Interviewer: What is the target, and where does the binder sit on it?

Designer: It is a NifU C-terminal domain-containing protein of the NIF system for FeS cluster assembly, from unclassified Elusimicrobiota. The site combines strand residues with nearby loops, and an 87-residue minibinder lays two helices against it. All structures and outcomes here are computed predictions, untested by experiment.

Interviewer: The target sequence is MPGFYRKKRRKVGPSKNEEKVRRGMAADQQANTAGSLSSRFPSVRGVRVRIAINSLQGVTLDETETVLGPNDAFIIEADCPGRCGSGSFDFAEQVSEALSRLEEEGTAEATCLEPHYGGGSDACGCVARCAFAAEIAPS

The starting binder is QADMIKSTLEELIHVTKLLIGKKKKSGSMSKKKQKRLKRSMEQLASAYKNIKKESEDYIEKSDNEKDKKEIKDLLNELEDLLGILFQ

Predicted structure:
């Protein structure tokens, strides 16, 4: 068989890091279908979320601010703007843990683990930093 | 060393293209978002100065003509895009 044109498909099999990102996205999807902010955290009246994403070289590529009201889906995610083309960040679990302890503010950080598109072995390396502030009803 | 320089130039090319896109929409941005874009452009300019120095030092000292040409081409592409961004 001539090996010259059984072109080796670039088999981008998932690395451990890619599988982690994929599993995180699946878990985020399920968390988002589970309900609104008020259904998850009845004493939380609102959450302000800021996500800033920096390139590996320290340039801020995206910075967003979202306010979740009681009826809003509990979604805390952002697409990675890096050269990976497909990465994402999900902070729902970390913010959920903080809110379950009635913490009114906090931060979280994640690094994009997707490879650069076009091949390289190194991860994208963009860093997302999430800061949240919650309004919690007195009890 | 040459691989790190090329990778950094490719990343800054990507970043510059992203910021060009954001700048095209800046007329509809709030003042807060315009200030954030300006800060990102300043961060990019700082990163560019660092990699330009490393690139030129490599081009001057290296005997690897393939790597020198690739770095020159990437640096020229980045500088063309920066000209568009900071216009």

Each mutant is compared with the parent sequence, meaning the best design so far. Does L18G leave binding intact?

Designer: No, it is predicted to impair binding severely. The binder's Leu18, on helix 1, rests against target Pro81, and with glycine there the binder has no reliable placement. Glycine removes the nonpolar side chain and tends to loosen helices, so either effect could be responsible.

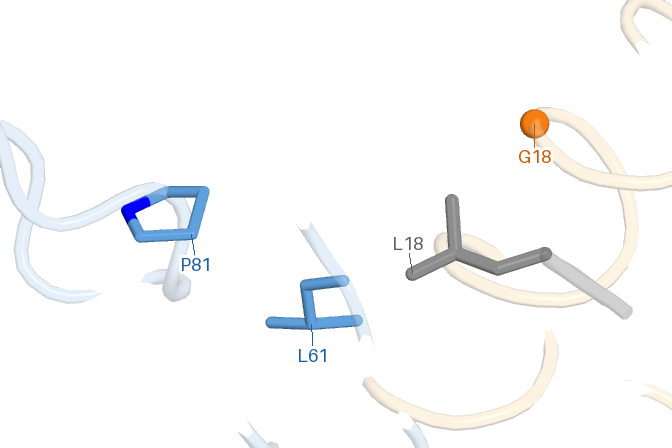
L18G beside target Leu61 and Pro81, with the old side chain gray, the new residue orange and target residues blue. Throughout, dashed lines are the polar contacts of just the one model drawn; the discussion ignores those that don't recur across predictions.

Interviewer: Does S40N make a better or a worse binder?

Designer: A far worse one, by prediction. Ser40, on the binder's helix 2, hydrogen bonds to the backbone of target Thr60, whereas the mutant finds no convincing way to dock. Asparagine can hydrogen bond too, but may be too long for a spot so close to the target's main chain.

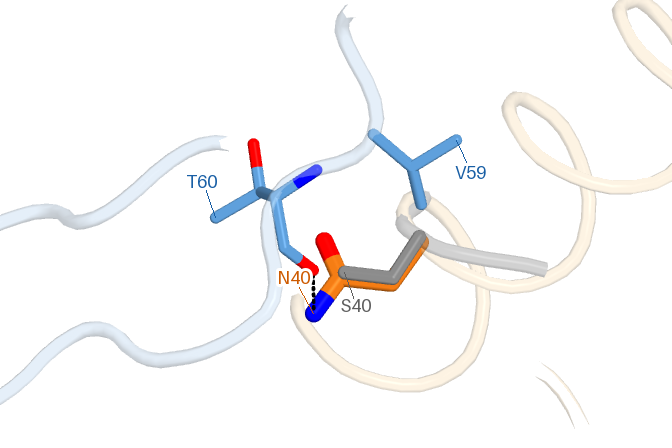
S40N beside target Val59 and Thr60.

Interviewer: How does D3R affect complex formation?

Designer: Complex formation is predicted to be favoured. Asp3, near the start of the binder's helix 1, has no steady partner, while arginine forms a salt bridge with target Asp122. A long, positive side chain plausibly suits that acidic loop residue. This mutant becomes the parent sequence.

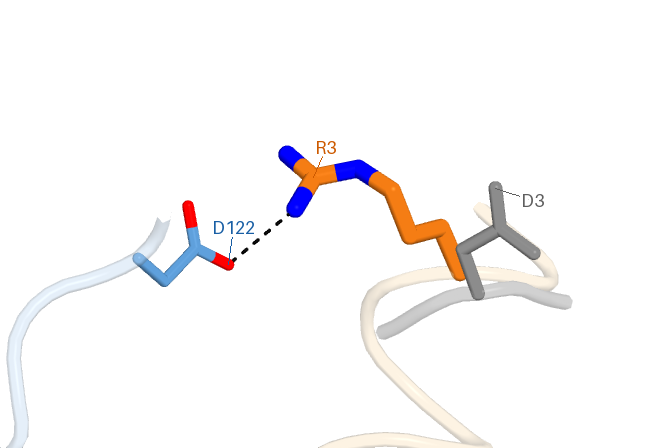
D3R with target Asp122.

Interviewer: Does E11K leave affinity intact?

Designer: No, predicted affinity drops sharply. In the parent sequence, Glu11 on helix 1 lies against target Gln57 and Arg83 and forms a salt bridge with the arginine. With lysine, no dependable complex emerges, probably because a positive charge now faces another positive charge.

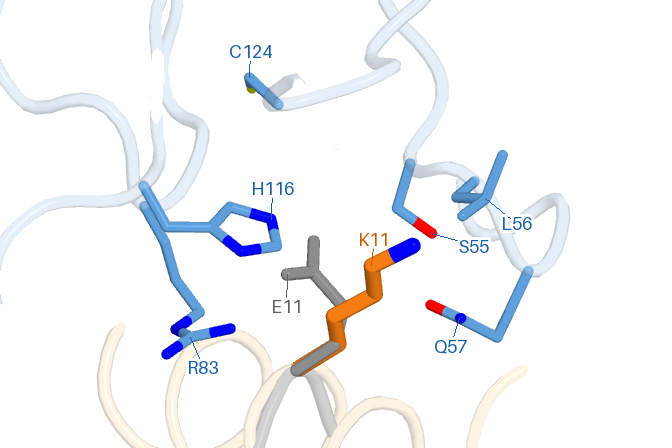
E11K overlaid on the parent's pose, near target Gln57, Arg83 and His116.

Interviewer: If T8Y and Q43Y are made together, does binding suffer?

Designer: Yes, binding is expected to suffer badly. The binder's Thr8, on helix 1, touches target Gln57. Its Gln43, on helix 2, sits against target Val59 and hydrogen bonds to both the backbone and side chain of Thr60. The mutant has no clear docking position. Bulky rings may crowd this loop, though neither substitution can be blamed alone.

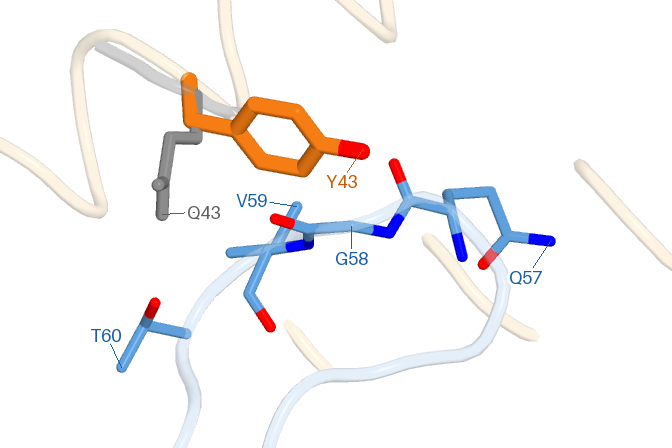
Q43Y overlaid on the parent's pose, near target Gln57, Gly58, Val59 and Thr60.

Interviewer: Explain what E10F does to binding.

Designer: It leaves predicted binding about the same. Glu10, on the binder's helix 1, forms a salt bridge with target Arg83, which phenylalanine only grazes. That bridge seems dispensable, perhaps because the binder's Glu11 can still pair with the same arginine. The parent sequence keeps Glu10.

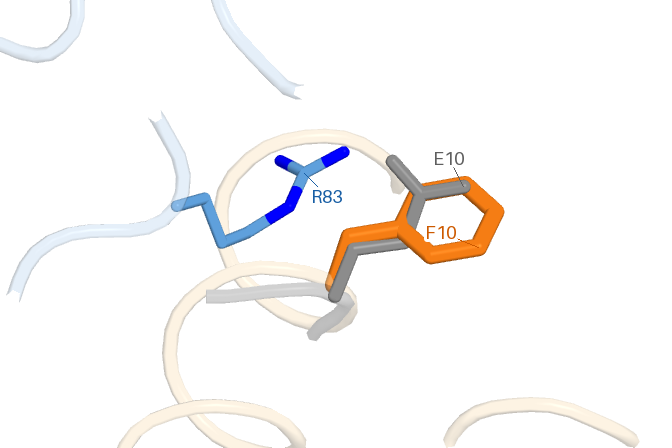
E10F with target Arg83.

Interviewer: Do L18Q and L44A together leave binding intact?

Designer: No, they greatly impair modelled binding. The binder's Gln18 still lies against target Pro81 and adds a hydrogen bond to its backbone, and binder Lys22 gains one to the backbone of target Leu61. On helix 2, however, Ala44 scarcely reaches target Val59, which Leu44 covers, and binder Gln43 loses its bond to the side chain of target Thr60. The gains apparently fail to compensate, but the two substitutions cannot be separated.

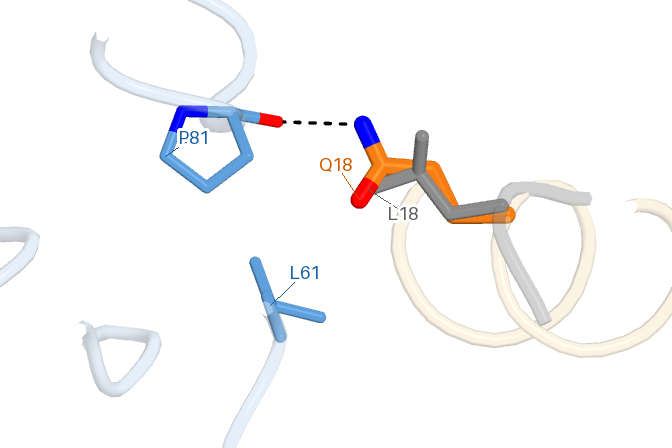
L18Q beside target Leu61 and Pro81.

Interviewer: Is the binder better or worse with V15S and L18V?

Designer: Far better, according to the prediction, and both are carried forward. On the binder's helix 1, Val15 presses against target Val59 and Leu61, and Leu18 against target Pro81. Afterwards, Ser15 only brushes target Ser55 and Leu61, and Val18 only brushes target Leu61 and Pro81. Binder Thr8 also loses its contact with target Gln57. These lighter contacts do not explain the gain, and neither substitution can take the credit alone.

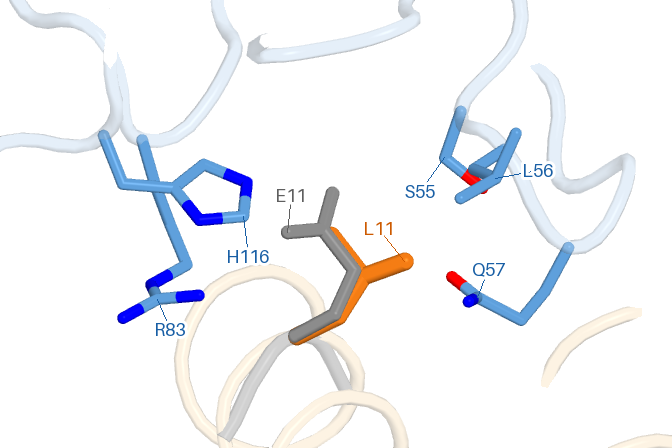
E11L overlaid on the parent's pose, near target Gln57, Arg83 and His116.

Interviewer: What about E11L, which comes just before that pair, while the parent sequence still has Val15 and Leu18?

Designer: It is predicted to be a far worse binder, and is not kept. The binder's Glu11 contacts target Gln57 and pairs with Arg83, while the leucine mutant has no trustworthy placement. Leucine offers similar bulk without charge, which suggests that merely filling this space is not enough. The parent sequence therefore goes on with D3R, V15S and L18V.

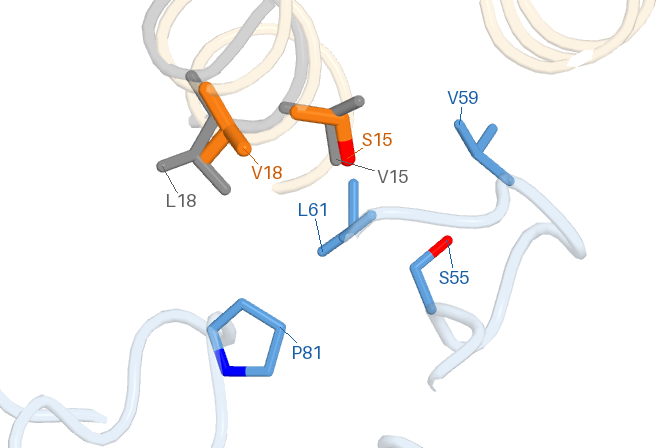
V15S and L18V beside target Ser55, Val59, Leu61 and Pro81.

Interviewer: Is affinity intact after R36E and Q43H?

Designer: No, computed affinity drops steeply, and the complex is no longer well defined. On the binder's helix 2, Arg36 forms salt bridges with target Glu63 and Glu65, while Gln43 holds target Val59 and Thr60. Glutamate may be repelled by that acidic strand, and histidine may miss glutamine's hydrogen bonds. Either or both could account for the loss.

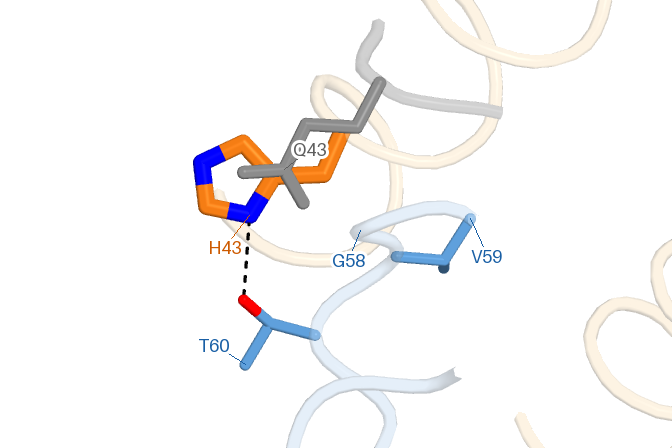
Q43H beside target Gly58, Val59 and Thr60.

Interviewer: Would binding suffer with E11D?

Designer: No, it is predicted to improve. The binder's Asp11 keeps the salt bridge to target Arg83 and the contact with Gln57. It gives up glutamate's packing against Arg83 and hydrogen bond to target His116, but gains a hydrogen bond to Gln57. Binder Thr8 also returns to target Gln57, and binder Glu10 settles against Arg83. The shorter acid may let the helix fit more snugly. Asp11 joins the parent sequence.

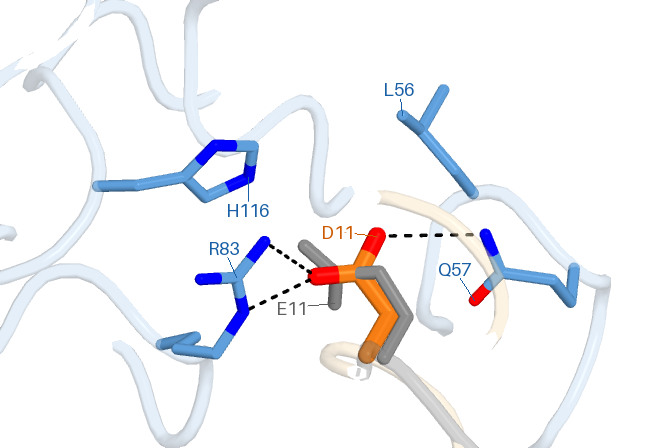
E11D among target Leu56, Gln57, Arg83 and His116.

Interviewer: What does R36Q do to binding?

Designer: It leaves modelled binding essentially unchanged. Glutamine lies against target Glu63 as the binder's Arg36 does, but without the salt bridge, so a positive charge seems unnecessary here. The parent sequence retains arginine.

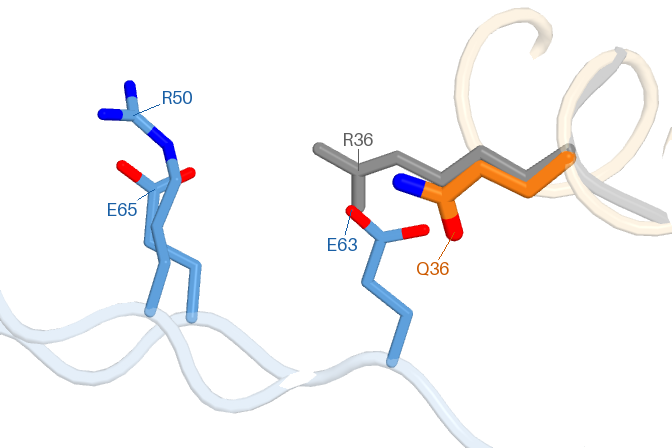
R36Q near target Arg50, Glu63 and Glu65.

Interviewer: Do L12K and Q43S leave binding intact?

Designer: No, they are predicted to impair it heavily, leaving the binder's position uncertain. Leu12, on its helix 1, rests on target Gln57, and lysine brings a charge into that contact. Serine is probably too short to reproduce the hold of binder Gln43 on target Val59 and Thr60. How much each contributes is unknown.

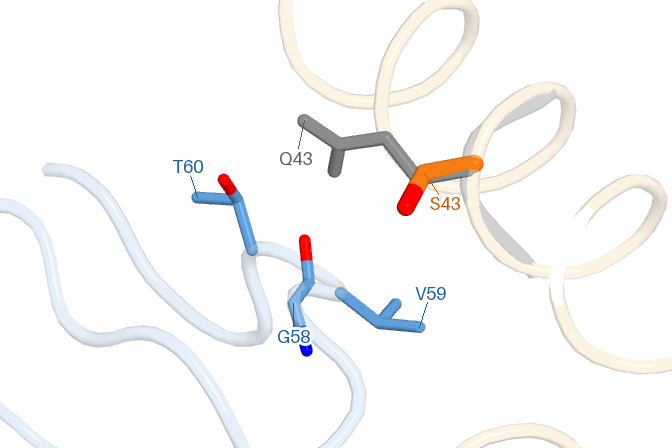
Q43S overlaid on the parent's pose, near target Gly58, Val59 and Thr60.

Interviewer: Does R3D give a better or a worse binder?

Designer: Neither; predicted binding stays comparable. Restoring the binder's original aspartate removes the salt bridge to target Asp122. That bridge accompanies a gain in the starting design but seems to matter less in this background, and the contacts do not say why. Arg3 stays.

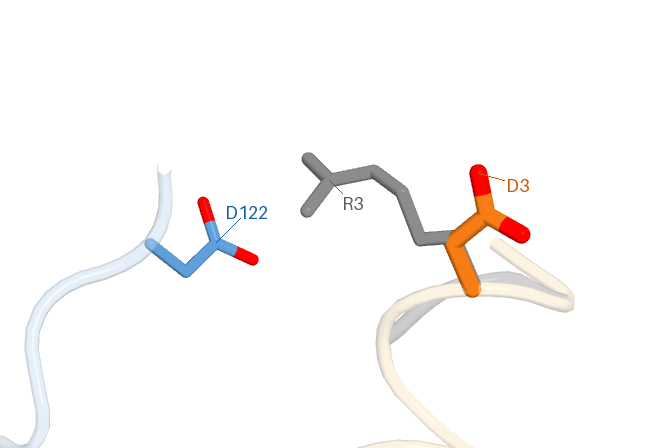
R3D with target Asp122.

Interviewer: Predict the effect of S7Y on complex formation.

Designer: Complex formation is predicted to be disfavoured. Ser7, on the binder's helix 1, only skims target Arg83, His116 and Asp122. Tyrosine lies against target Leu56, His116 and Asp122 and hydrogen bonds to the backbone of Ala123, while binder Arg36 gains a salt bridge to target Glu65. But binder Asp11 loses its hydrogen bond to target Gln57 and its bridge to Arg83, and binder Glu10 stops packing against that arginine. The ring seems to win its contacts at the expense of more valuable ones.

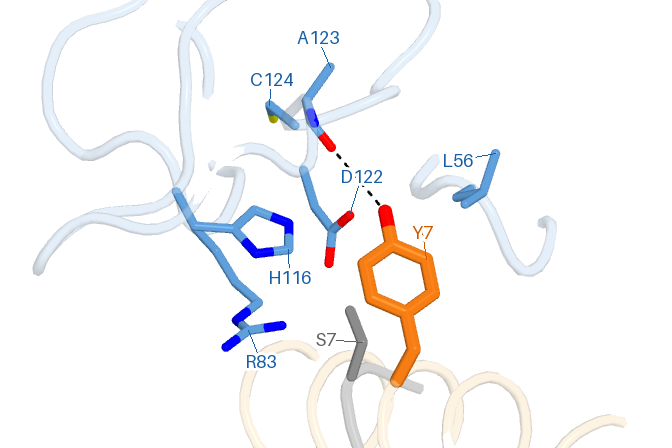
S7Y among target Leu56, Arg83, His116, Asp122 and Ala123.

Interviewer: Does D11A preserve affinity?

Designer: No, predicted affinity falls a long way. Alanine hardly reaches target Gln57 and Arg83 and can form neither aspartate's hydrogen bond nor its salt bridge. The binder's Thr8 and Glu10 lose their packing against those residues too. Together with lysine and leucine, this points to a need for an acid here.

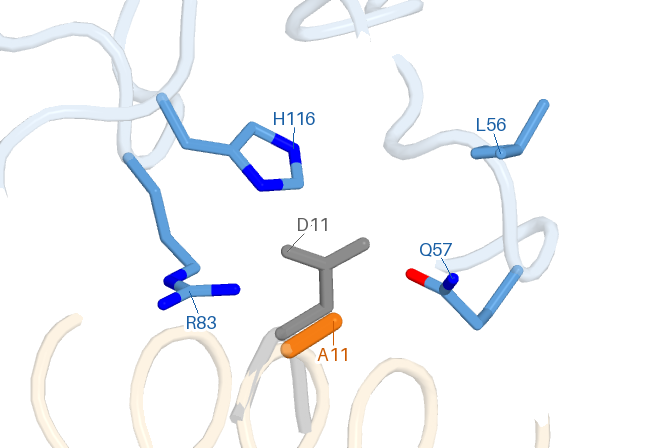
D11A among target Leu56, Gln57, Arg83 and His116.

Interviewer: If R36Y is made, does binding suffer?

Designer: No, it is expected to hold steady. Tyrosine loses the salt bridge of binder Arg36 but still leans on target Glu63, as glutamine does. The substitution is not carried forward.

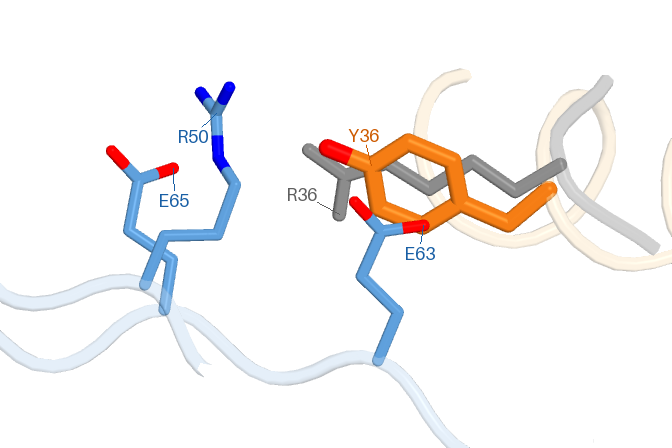
R36Y near target Arg50, Glu63 and Glu65.

Interviewer: Which design comes out best overall?

Designer: The one carrying D3R, E11D, V15S and L18V. Its predicted binding is far better than the starting binder's, and its interface is modelled with confidence. Its sequence is QARMIKSTLEDLIHSTKVLIGKKKKSGSMSKKKQKRLKRSMEQLASAYKNIKKESEDYIEKSDNEKDKKEIKDLLNELEDLLGILFQ

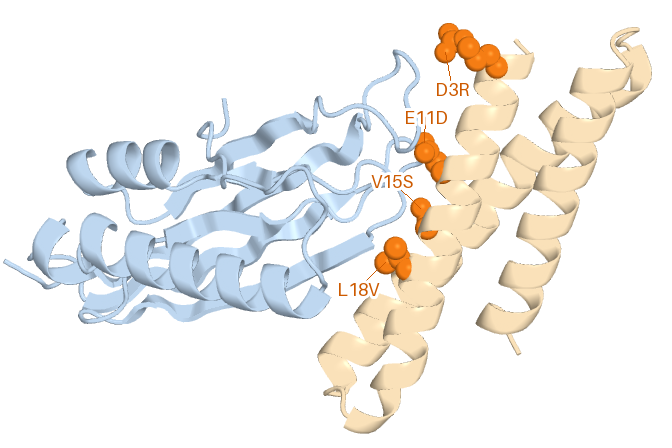
The whole final complex, with the target pale blue, the binder pale orange and side chains that differ from the start as orange spheres.

Interviewer: What does this target want from a binder?

Designer: The predictions most clearly favour an acid at binder position 11, preferably aspartate, facing target Gln57 and Arg83. Around it, binder Thr8 and Leu12 rest on Gln57, and binder His14 hydrogen bonds to the backbone of target Pro81 and Gly82. Serine does better than tyrosine at binder position 7. Serine at 15 and valine at 18 are favoured as a pair, although glycine at 18 fares badly.

On helix 2, the predictions favour a small serine at 40 against the backbone of target Thr60. They also support keeping Gln43 for hydrogen bonds to Thr60 and Leu44 for nonpolar contact with target Val59, though those two change only alongside other substitutions. The salt bridges from binder positions 3, 10 and 36 look more negotiable, since each can be lost with little effect in at least one background. The changes to avoid are those that remove or reverse the charge at 11, pull that acid from its partners, or disturb the binder's hold on target Val59 and Thr60.